The target is a fungal N-terminal domain-containing protein from leotiomyceta, and the sequence used here may be just one domain of it.

Target sequence: MSFGFSSGNFIAAIELANRIRKEFVNAPGQFKAISDEVRGLSITLQDIDINLSDHELNDQQQIRLQEISSSCRNVLNELEETARKYQVLEYKGGSLSIKAKRVWKRLNLEPEDIRKLRDRITSNVLLLSTFLGEISSQIITEAKRGIDQLNQKQNDQE

The site is almost entirely helical. It takes in a short stretch from Ile43 to His55, ending in a loop, and a longer one from Leu126 to Gln154. The binder is a 63-residue minibinder with two helices.

Starting sequence: DELAARLLRSARRLLRRIRAFRRAKKSDDDDDDEEEFIDYLKRALKEIEEDQEIFEELKKLAA

All structures and binding outcomes here are computer predictions, not measurements. Each design makes one substitution in the parent sequence, meaning the best sequence up to that point, and is compared with it. The first parent is the starting sequence, which the model cannot place on the target with confidence.

L7M replaces a leucine in the binder's first helix, whose contacts are unknown without a reliable pose. The variant's engagement with the target likely remains steady, and the parent sequence is kept. Met7 lies against the target's Ser136, but exchanging one medium-sized hydrophobic side chain for another apparently adds little.

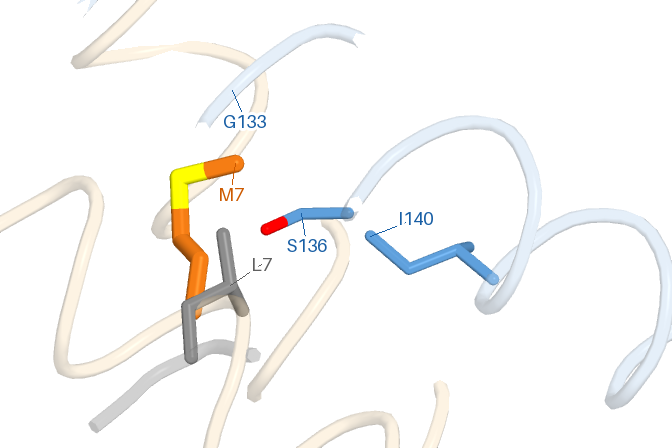
L7M with the target's Gly133, Ser136 and Ile140, showing the old side chain in gray, the new one in orange and target residues in blue. In every panel, a dashed line is a polar contact in that particular model; only those that persist from model to model count as bonds in the text.

L8F changes the next leucine along, which likewise has no dependable contacts. Applied to this binder, it is predicted to be highly beneficial for binding, and the variant becomes the parent sequence. Phe8 nestles among the target's Asn51, Leu52, His55, Leu132, Ile135 and Ile139, with a backbone hydrogen bond to Ser136. The ring probably fills this largely hydrophobic pocket better than leucine can, anchoring the binder to both stretches of the site at once.

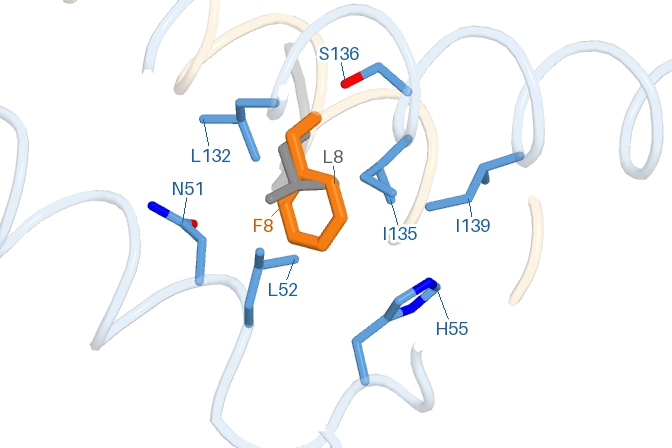
L8F with the target's Asn51, Leu52, His55, Leu132, Ile135, Ser136 and Ile139.

L45N puts a polar amide in the second helix, where the binder's Leu45 rests against the target's Lys144 and Ile147. With the parent sequence as the baseline, it sharply lowers predicted affinity and is dropped. The variant can no longer be placed reliably. Isoleucine and the carbon stem of lysine offer a greasy surface, which the shorter, polar asparagine is presumably ill suited to cover.

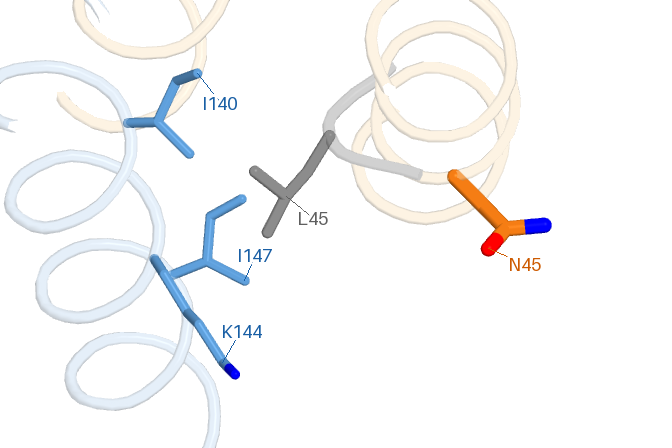
L45N laid onto the parent's pose, with the target's Ile140, Lys144 and Ile147.

L15F enlarges a first-helix leucine that contacts the target's Ile139, Glu142 and Ala143. The variant's engagement with the target likely fades, so the leucine stays. Phe15 still reaches Ile139 and Glu142 but misses Ala143, and the salt bridge from the binder's Arg19 to Glu142 disappears. A rigid ring may fit this spot less closely than leucine and disturb the neighboring charge pair.

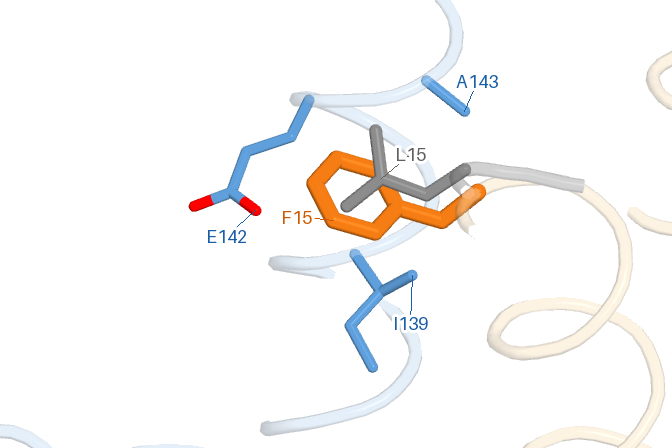
L15F with the target's Ile139, Glu142 and Ala143.

L14V shortens the adjacent leucine, which sits against the target's Ala143. It is predicted to be strongly detrimental to binding and is not kept. Val14 only grazes Ala143, although the binder's Leu45 now contacts that residue. Leucine's length seems necessary to reach so small a partner. Valine is also less favorable in a helix, which may add to the cost.

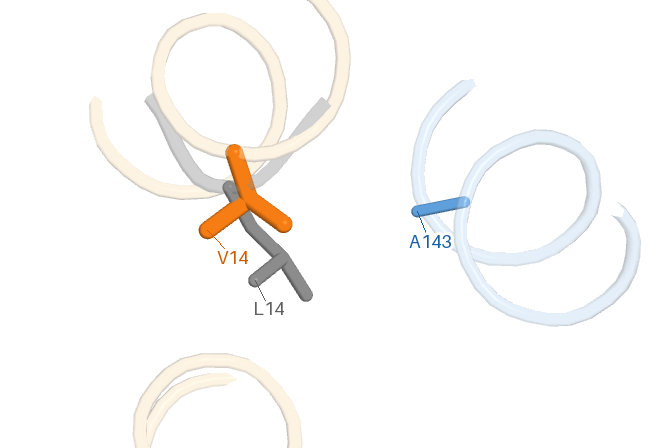
L14V with the target's Ala143.

K59V replaces a lysine near the end of the second helix that leans on the target's Thr130. Relative to the parent sequence, it raises predicted affinity and is carried forward alongside L8F. Val59 makes only marginal contact with Thr130, so the contacts do not explain the gain. One possibility is that a compact, uncharged side chain is easier to accommodate here than a long, charged one.

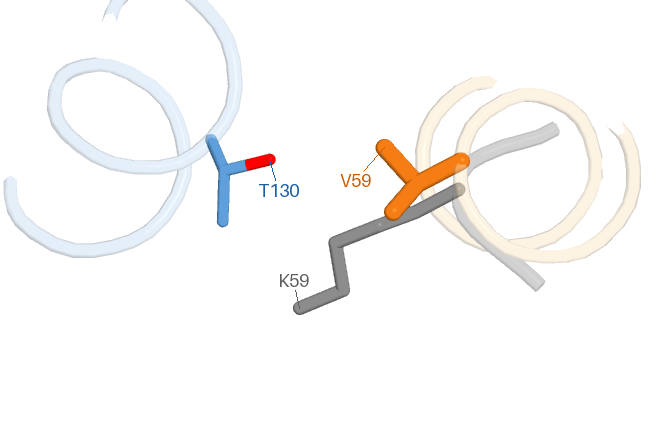
K59V with the target's Thr130.

L15Y returns to the binder's Leu15 and its contacts with the target's Ile139, Glu142 and Ala143. The variant's engagement with the target likely weakens, and the parent sequence stands. Like phenylalanine, Tyr15 keeps Ile139 and Glu142 while losing Ala143, and the binder's Arg19 again loses its salt bridge. The binder's Phe8 also parts from the target's His55. The shared pattern suggests that the aromatic ring is the difficulty, with or without a hydroxyl.

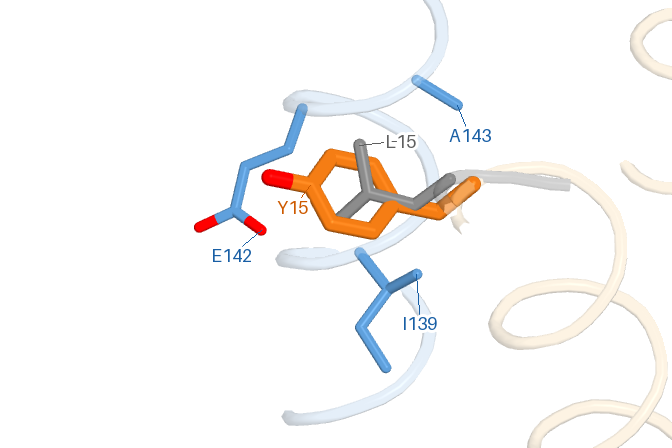
L15Y with the target's Ile139, Glu142 and Ala143.

F8S puts a small polar residue in place of the ring held among the target's Asn51, Leu52, His55, Leu132, Ile135 and Ile139. It is predicted to be severely detrimental to binding, so Phe8 is retained. Ser8 has none of those contacts and merely brushes the target's Ile43. Elsewhere, the binder's Ala4 leaves Leu132, its Ala11 leaves Ile140, and its Arg12 loses a hydrogen bond to the Asn51 backbone. Together with the leucine result, this suggests that a large hydrophobic group at position 8 holds much of the first helix in place.

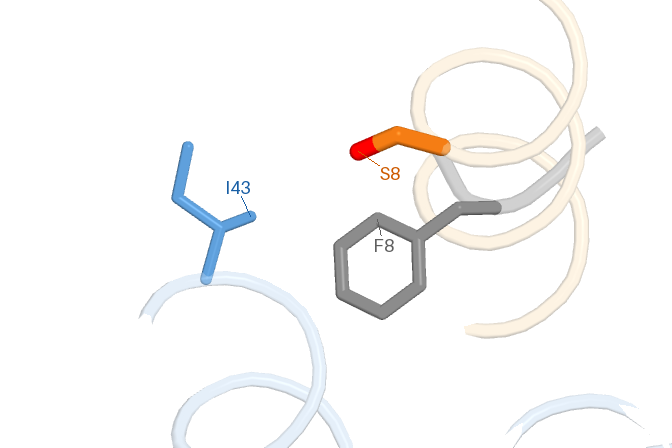
F8S with the target's Ile43, the old binder laid onto the new pose.

E2T alters the loop at the binder's N-terminus, where Glu2 has no consistent partner on the target. Against the parent sequence, it raises predicted affinity and joins L8F and K59V in the new parent. Thr2 hydrogen bonds to the target's Asp47 through both side chain and backbone. The gain plausibly comes from replacing a negative charge, which aspartate would repel, with a short hydrogen-bond donor.

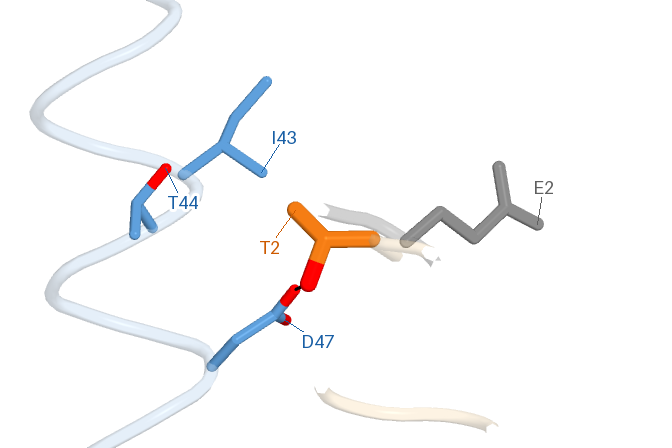
E2T with the target's Ile43, Thr44 and Asp47.

E35N changes a second-helix glutamate that lies against the target's Gln154 and hydrogen bonds to it. The variant's engagement with the target likely holds steady, and it is not adopted. Asn35 keeps the hydrogen bond without the packing, while the binder's Glu49 gains packing against the target's Lys144. Glutamine can pair with either an acid or an amide, so the charge at position 35 appears dispensable.

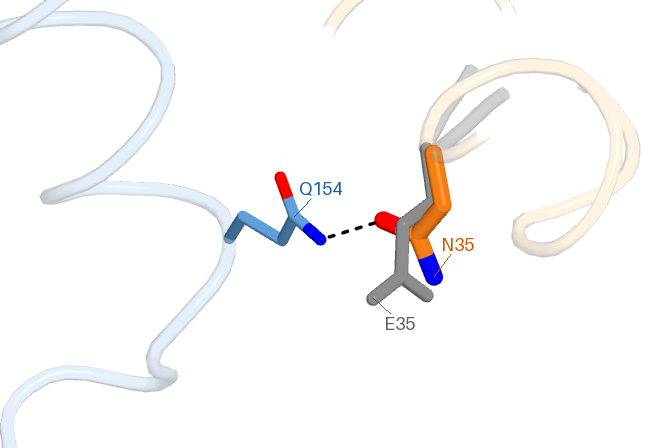
E35N with the target's Gln154.

R16N replaces a first-helix arginine that forms a salt bridge with the target's Asp54. It is predicted to be neutral for binding, leaving the parent sequence unchanged. Asn16 has no lasting contact with the target. The bridge may be worth little because water competes for exposed charges, and the binder's Arg12 is also positioned to pair with Asp54.

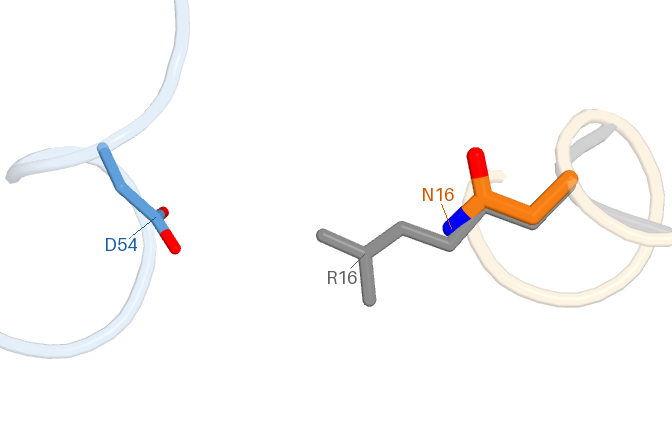
R16N with the target's Asp54.

L41N introduces an amide at a second-helix leucine that contacts the target's Ile147. Compared with the parent sequence, it greatly lowers predicted affinity and is set aside. Asn41 still touches Ile147, but the binder takes up a different pose. As at position 45, a polar group is probably a poor partner for this isoleucine, and it may also loosen the packing between the binder's own helices.

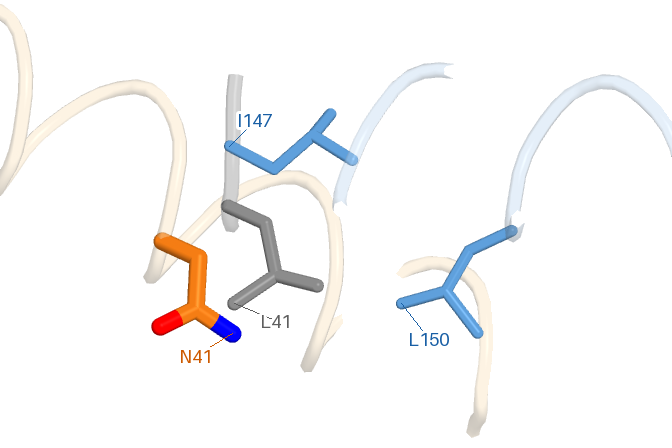
L41N with the target's Ile147 and Leu150.

I48L rearranges the branching of a second-helix side chain that meets the target's Ile140. The variant's engagement with the target likely stays about the same, and Ile48 remains. Leu48 makes the same contact, which suggests that hydrophobic bulk matters more here than exact shape.

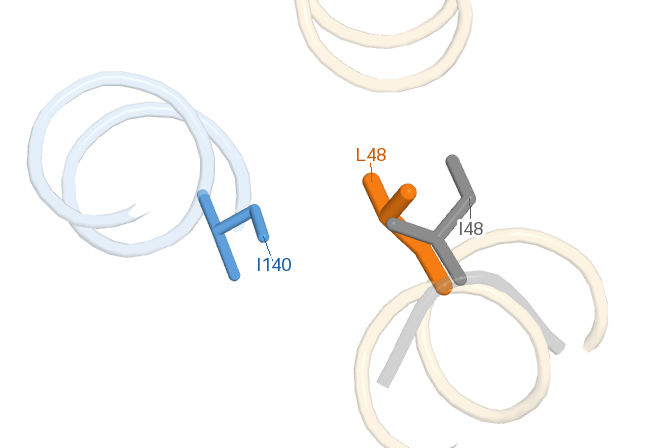
I48L with the target's Ile140.

F55L removes a ring in the second helix that lies over the target's Gly133. It is predicted to be neutral for binding and is not carried forward. Leu55 scarcely reaches Gly133. The binder's Ala62 gains contact with the target's Leu126, while its Ala11 loses Ile140. These shifts may offset each other, or the ring may contribute little to begin with.

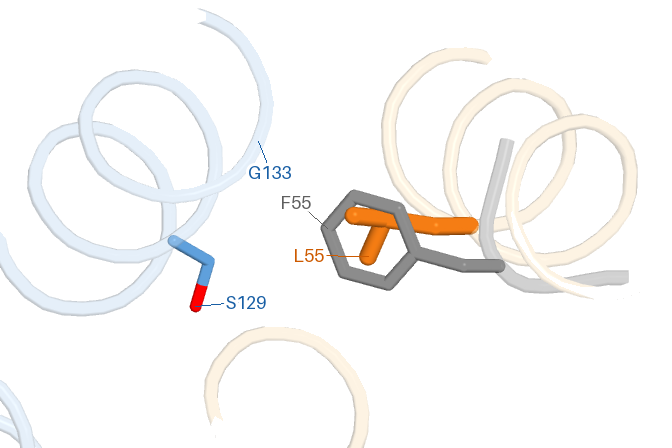
F55L with the target's Ser129 and Gly133.

A4Y places a large aromatic residue early in the first helix, where the binder's Ala4 sits against the target's Ser129 and Leu132. With the parent sequence as the baseline, it lowers predicted affinity, so alanine stays. Tyr4 touches the same residues, and the contacts give no clear reason for the drop. A gap that alanine already spans may be too tight for tyrosine.

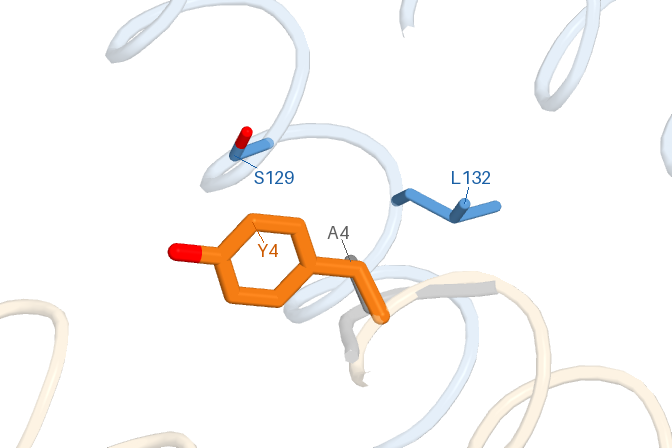
A4Y with the target's Ser129 and Leu132.

Q52Y replaces a second-helix glutamine that hydrogen bonds to the target's Ser137 and rests against Ile140. The variant's engagement with the target likely remains level, and the parent sequence is kept. Tyr52 lies against both residues without the hydrogen bond, and the binder's Ala11 loses contact with Ile140. The added packing seems roughly to balance what is given up.

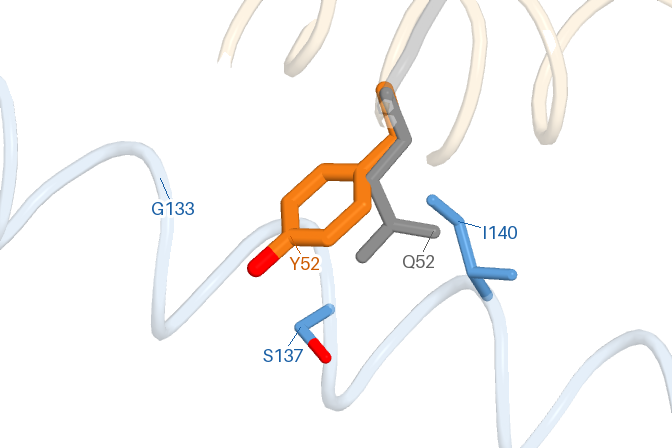
Q52Y with the target's Gly133, Ser137 and Ile140.

F21W enlarges a ring late in the first helix that contacts the target's Leu150. It is predicted to be neutral for binding, and Phe21 is retained. Trp21 meets the same leucine and finds no new partner, so the extra ring surface probably goes unused.

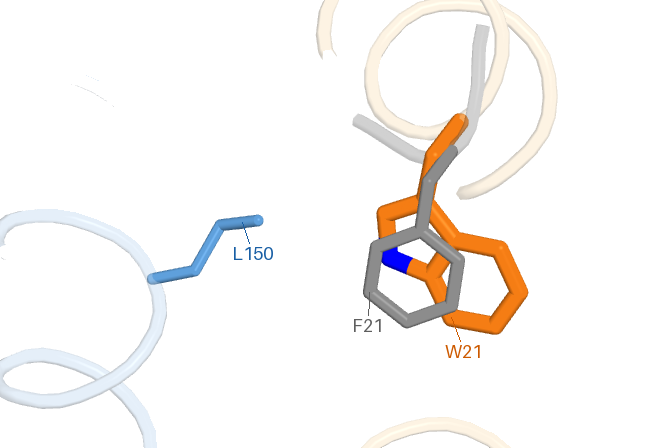
F21W with the target's Leu150.

The best design overall is L8F+K59V+E2T. It is predicted to bind far better than the starting sequence, and its interface is modelled with confidence. L8F supplies the large step, with K59V and E2T each adding a further gain.

Final sequence: DTLAARLFRSARRLLRRIRAFRRAKKSDDDDDDEEEFIDYLKRALKEIEEDQEIFEELVKLAA

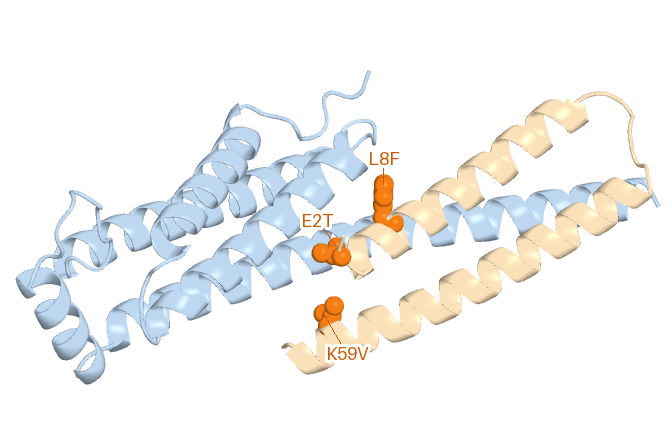
The final complex, with the target in pale blue, the binder in pale orange and the side chains that differ from the start as orange spheres.

For this target, the predictions favor a hydrophobic anchor with closely fitted aliphatic residues along the helices. The anchor is phenylalanine at binder position 8, in the pocket lined by the target's Leu52, Leu132, Ile135 and Ile139, where leucine and serine both fare far worse. Leucine is favored at binder positions 14 and 15, facing the target's Ala143, and at 41 and 45, facing Ile147. At the binder's ends, the predictions prefer threonine at position 2, donating hydrogen bonds to the target's Asp47, a small residue at 4, and valine over lysine at 59, which lies against the target's Leu126 in the final model.

Binder positions 7, 16, 21, 35, 48, 52 and 55 each tolerate the one alternative tried, even where a salt bridge or hydrogen bond is lost. The predictions argue against shrinking the side chains at 8 or 14, putting aromatic rings at 4 or 15, bringing a polar amide to 41 or 45, and leaving an acid at 2 beside the target's Asp47.